# Fitting a helical minibinder to acylphosphatase

The binder covers a surface of acylphosphatase with a hydrophobic middle and a positively charged rim. A target helix displays a leucine alongside lysines and an arginine, while nearby loops contribute a phenylalanine, tyrosines and several aliphatic side chains. The 92-residue minibinder lies across this surface with its first and third helices.

Target sequence: MKKRLHIIVSGRVQGVFYRLTTKRQAKILNLTGWVKNKDDGTVEIIAEGEEENLRKLIAWCRKGPLIARIDNLETKWKEYKKEFEYFSVRY

Starting binder sequence: MPRLTERQRERIDDVVVDAAIASVNRFVRQARQARTPEQLAGVIREYAAAMARVAERVLEELDDDTEVIRAAVYRLVDHVKDDIVDHVEEDF

A model of the two together, with the target as the first chain:
């Protein structure tokens, strides 16, 4: 079943290879959407695809790349919109 | 230099992350084991050399060594390298 997931990641998450490695994982998991740095120092992710793979993305986001420190991860499940064709980094 | 398309940027991102992830992870692990500033400096020098090789592997994989693509690859690889070094040095 396809779903939409909104994630906000807090901690040492910018300047730590997070966006590129998140994109890499999303592509492996056949997810579409985007990841971006927010002005408040957090990372924001919107992802769409199979719920099972979105749950795997959540698990990866809790770990992140080795240099990251994940202090908090907020998730919100939403209805699938088929809004995206691929997964991108936004700036 | 505004000649990169979105598709080109997406491709560069993908190839860079695939080529760099092992070197970045190895650097972080080695840096955490360093006990002296000299050991850390040695690990940083090895990492810088490895990331230069990553940039060249990316250019080879892209099979597109135009000046615009070369500059974009080196800029991204160097940016990733420098940000990670900064965090490692702060932690040391």

All structures and binding effects described here are computed, not measured. Each mutant makes one replacement in the reference, meaning the best design so far, and is compared with it. The starting binder is the first reference.

## 1. V17D

V17D, in helix 1, is strongly disfavored by the calculation. Binder V17 sits in the middle of the interface, against target F17, L20, T21 and R24. With aspartate there, the model cannot place the binder reliably. Burying a carboxylate among nonpolar groups probably costs more than the nearby arginine can repay. Valine stays.

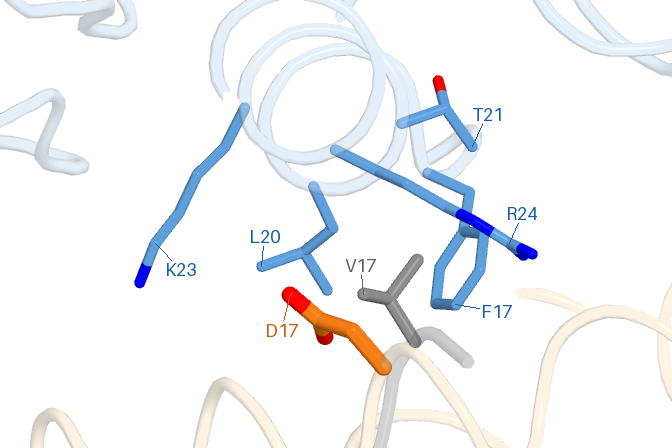
V17D among target F17, L20, T21, K23 and R24, with the old side chain in gray, the new one in orange and target residues in blue. Each close-up shows one of several predicted models, with close polar atoms joined by dashes; the text follows the consensus of the predictions, so the two can differ.

## 2. D18E

With D18E, the design is more likely to bind, by the model. The aspartate on helix 1 forms a salt bridge with target R24. Glutamate keeps that bridge and also rests against the arginine, suggesting that one extra methylene improves the fit without sacrificing charge. This mutant becomes the reference.

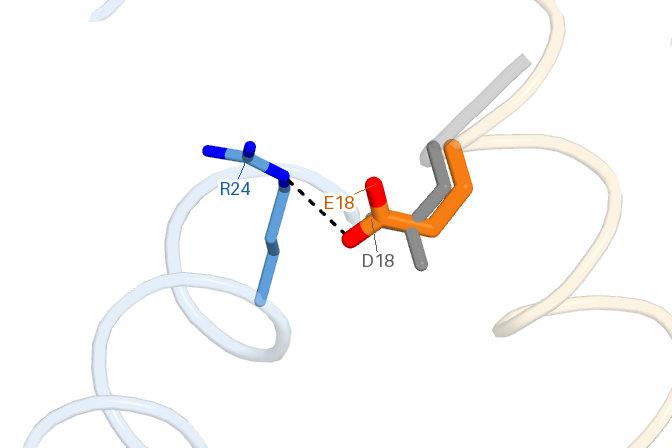
D18E beside target R24.

## 3. V24R

The calculation weighs heavily against V24R. Binder V24, on helix 1, touches the loop residue F17 of the target, and the arginine mutant has no dependable bound arrangement. A long, charged side chain is presumably hard to accommodate where a compact nonpolar one meets the phenylalanine. The reference is unchanged.

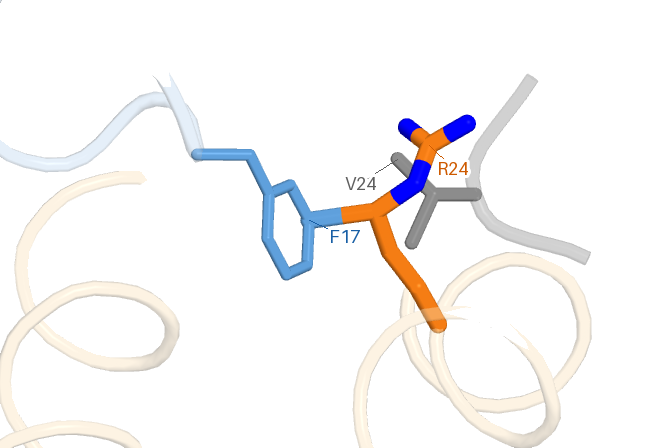
V24R next to target F17.

## 4. E10S

E10S is favored by the calculation and is carried forward. On helix 1, E10 makes a salt bridge and a backbone hydrogen bond with target K23, and leans on target Y86 and S88. Serine retains the backbone bond, exchanges the bridge for a hydrogen bond and gives up the packing. These contacts do not readily explain the gain, though a small polar residue may sit more easily here.

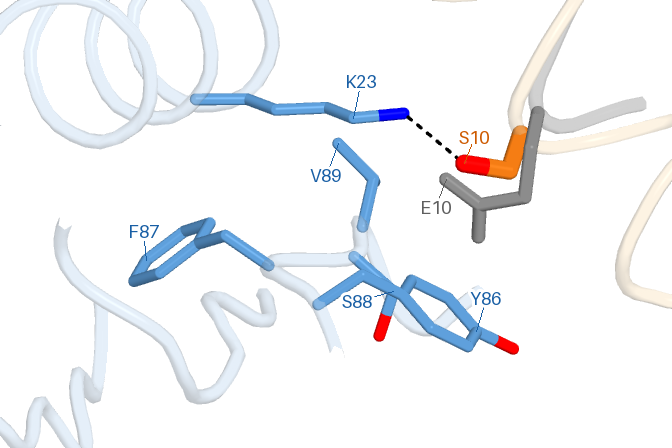
E10S with target K23 and the stretch from Y86 to V89.

## 5. V28M

The model rates V28M much less likely to bind. Both valine and methionine reach from helix 1 to target L66 and I67, but in the mutant the neighboring binder R29 loses touch with L66. The longer side chain may disturb how the helix meets this loop, so hydrophobicity alone seems insufficient. V28 is retained.

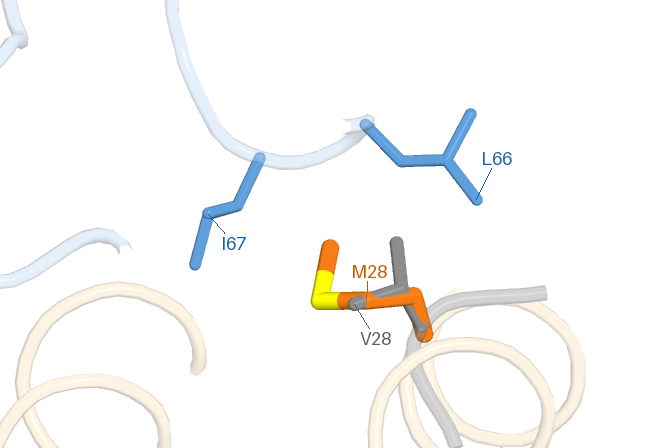
V28M facing target L66 and I67.

## 6. I21H

I21H leaves the prediction about the same. In the reference, this helix 1 isoleucine contacts target F17 and R24. Histidine leaves F17 but stays against R24 and adds a hydrogen bond to it.

Elsewhere, binder S10 and D13 gain packing with target Y86 and K23, respectively, while S10 loses its backbone bond to K23 and binder E18 its packing with R24. The gains and losses plausibly cancel, and the reference keeps isoleucine.

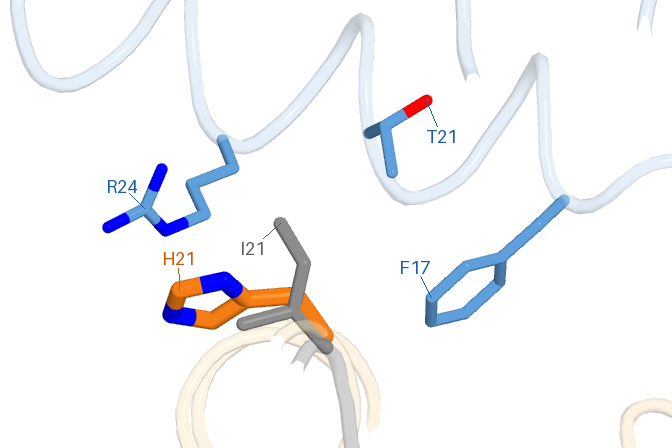
I21H near target F17, T21 and R24.

## 7. R29A

The calculation is essentially indifferent to R29A. The helix 1 arginine lies against target L66, whereas alanine makes no lasting contact with the target. A contact visible in a structure can apparently contribute little. With no advantage to alanine, R29 remains.

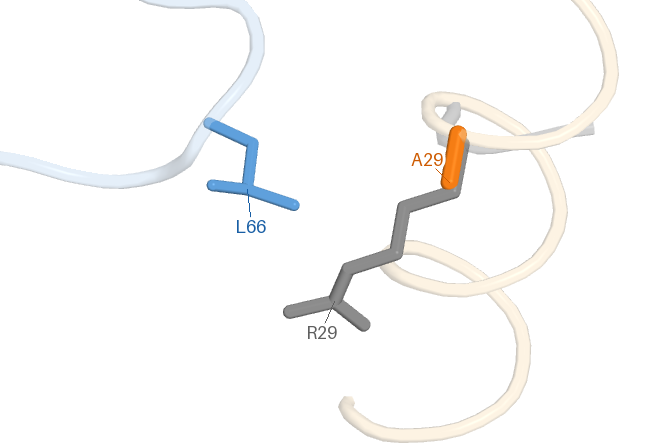
R29A alongside target L66.

## 8. E18N

E18N makes binding less likely, by the model. Glutamate offers target R24 both a salt bridge and packing, while the shorter, neutral asparagine offers only a hydrogen bond. Together with D18E, this suggests that charge and reach both matter here. E18 is kept.

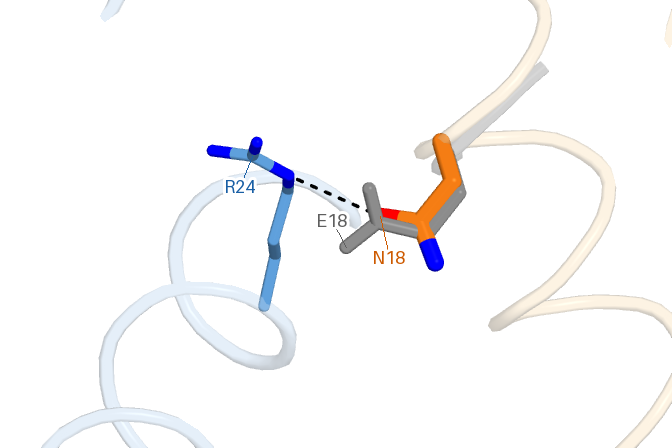
E18N beside target R24.

## 9. D83H

On helix 3, D83H is sharply disfavored by the calculation. The aspartate lies close to target G15, and the histidine mutant yields no trustworthy complex. Since glycine has no side chain, this is a close approach to the loop backbone, where a ring may not fit. The reference retains D83.

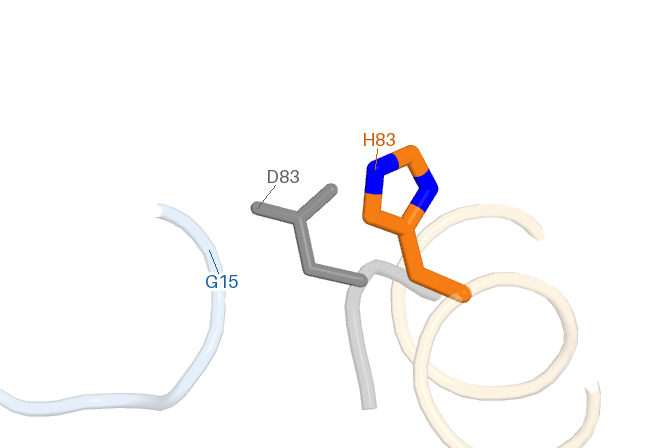
D83H next to target G15.

## 10. D13N

By the model, D13N is far less likely to bind. In the reference, D13 on helix 1 touches target L20 and Y91 and hydrogen-bonds to the tyrosine. With asparagine, the binder's placement becomes uncertain. The two side chains are nearly the same size, which points to the loss of negative charge near target K23 as a likely cause. The replacement is dropped.

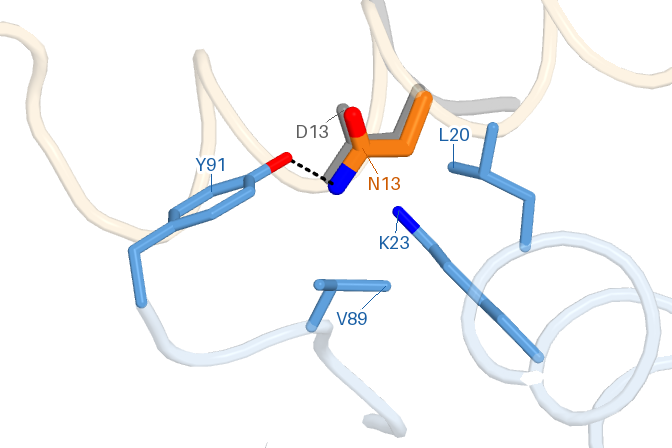
D13N among target L20, K23, V89 and Y91.

## 11. D13E

The calculation favors D13E. Glutamate preserves the contact with target L20 and the hydrogen bond to Y91, shifts its other packing from Y91 to V89, and forms a salt bridge with target K23. As at binder position 18, keeping the charge while extending its reach appears to help. E13 joins S10 and E18 in the reference.

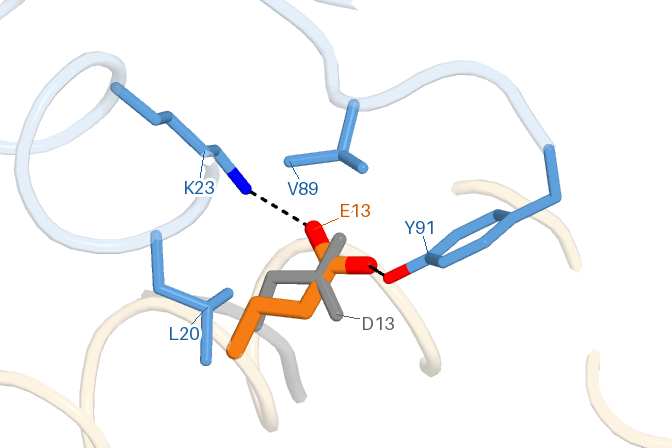
D13E among target L20, K23, V89 and Y91.

## 12. V80T

V80T lowers the modelled likelihood of binding. Threonine resembles valine in shape and still meets target F17 from helix 3. However, binder I21 loses its own contact with F17, and binder E6 its hydrogen bond to target Y86. A hydroxyl in place of a methyl probably suits this nonpolar cluster poorly, and valine stays.

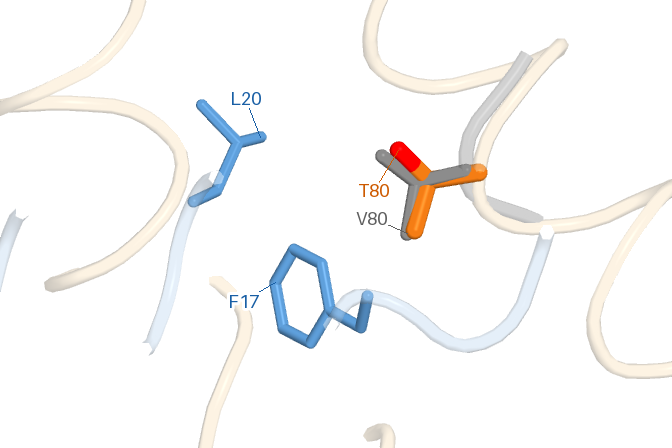
V80T near target F17 and L20.

## 13. V17M

V17M is heavily disfavored by the calculation. Methionine keeps valine's contacts with target F17, L20 and T21 but misses R24. Along helix 1, binder E6 loses its hydrogen bond to target Y86, and binder E13 and E18 no longer pack against target V89 and R24, respectively. Taken with V17D, this suggests a central site that needs a compact as well as nonpolar residue. V17 remains.

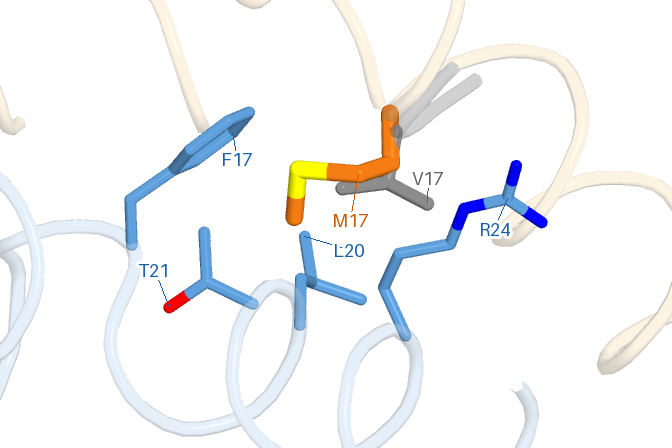
V17M surrounded by target F17, L20, T21 and R24.

## 14. H87L

The model finds H87L about as likely to bind as the reference. On helix 3, histidine touches target R12, V16 and I67 and hydrogen-bonds to the backbone of target Q14 and G15. Leucine keeps only the R12 and I67 contacts.

Its neighbors may compensate: binder H79 and V80 now meet target V16, and binder D83 trades its contact with target G15 for a hydrogen bond to the V16 backbone. Binder R9 and V17 meanwhile lose target Y91 and F17, respectively. Histidine is retained.

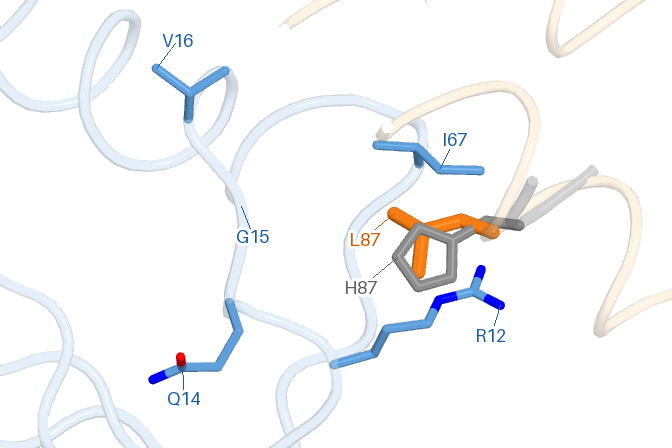
H87L with target R12, Q14, G15, V16 and I67.

## 15. E18P

With E18P, binding is much less likely in the model. Proline still touches target R24 but cannot form the salt bridge, and binder E13 and L76 lose their respective contacts with target V89 and L20. Proline also lacks the backbone NH that a helix uses for hydrogen bonding, so it may distort helix 1. Glutamate stays.

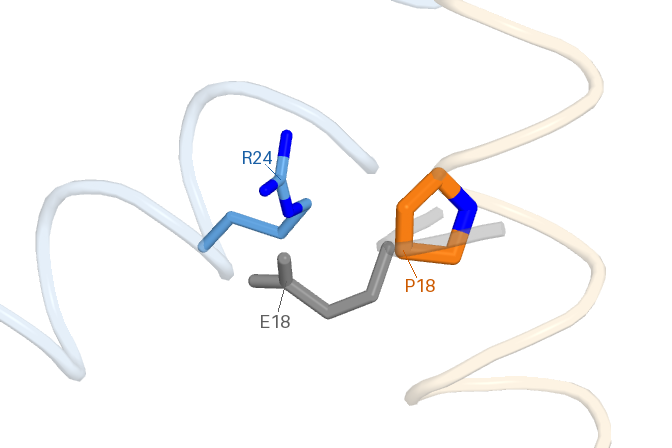
E18P beside target R24.

## 16. D14H

The calculation strongly disfavors D14H. From helix 1, the aspartate forms salt bridges with both target K23 and K27 and rests against the latter. No reliable complex emerges with histidine, which is mostly neutral and presumably cannot satisfy the pair of lysines. D14 is kept.

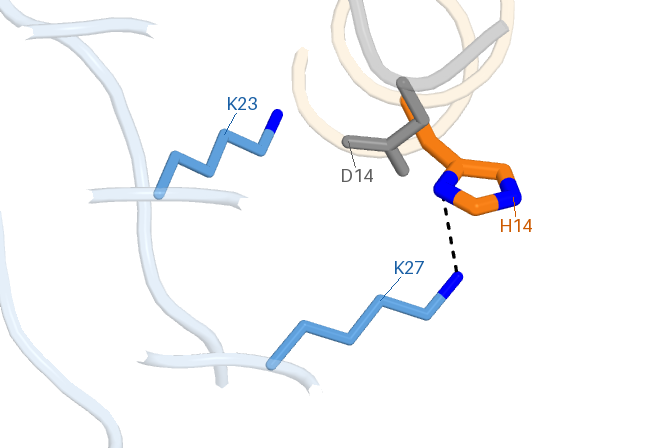
D14H facing target K23 and K27.

## 17. V24E

V24E is far less likely to bind, according to the model. Glutamate still touches target F17, and binder A20 gains a contact with that residue too, so the contacts alone do not explain the drop. Since arginine also fares badly here, the likely cost is placing a charge of either sign in a hydrophobic patch. The reference keeps valine.

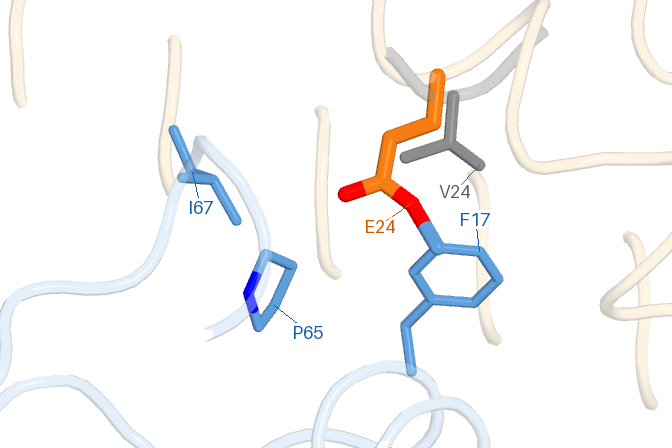
V24E near target F17, P65 and I67.

## 18. L76V

L76V is disfavored by the calculation. Leucine reaches from helix 3 to target L20, which the shorter valine only grazes, and binder R9 loses its contact with target Y91. This position seems to need leucine's length, and L76 remains.

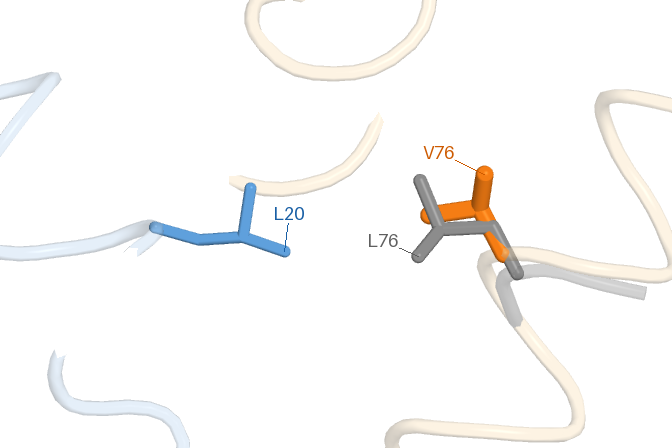
L76V opposite target L20.

## The resulting design

The best design overall combines E10S, D13E and D18E. By the model, it is far more likely to bind than the starting binder, and its interface is predicted with confidence.

Final binder sequence: MPRLTERQRSRIEDVVVEAAIASVNRFVRQARQARTPEQLAGVIREYAAAMARVAERVLEELDDDTEVIRAAVYRLVDHVKDDIVDHVEEDF

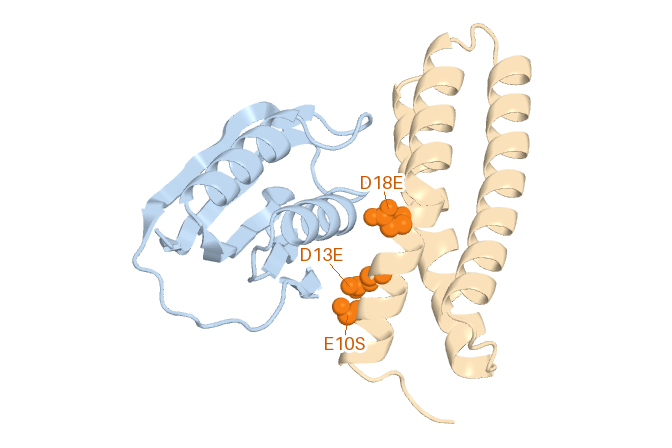
The whole final complex, with the target in pale blue, the binder in pale orange and the side chains that differ from the start as orange spheres.

## What this target wants from a binder

The predictions favor a closely fitted nonpolar center. Binder V17, V24 and V80 gather around target F17, binder V28 meets target L66 and I67, and binder L76 reaches target L20. Valine is preferred over the alternatives tried at 17, 24, 28 and 80, while position 76 does better with leucine.

Beside that center, they favor acidic side chains facing target K23, R24 and K27: glutamate at binder positions 13 and 18, and aspartate at 14. Not every salt bridge is worth keeping, since serine is preferred to glutamate at 10. Binder positions 21, 29 and 87 each tolerate the one replacement tried.

The calculations argue against charge at binder positions 17 and 24, methionine at 17 and 28, a hydroxyl at 80 and a shorter side chain at 76. They also disfavor removing the negative charge at 13, 14 or 18, placing proline at 18, and exchanging D83 for histidine beside the target's G15 loop.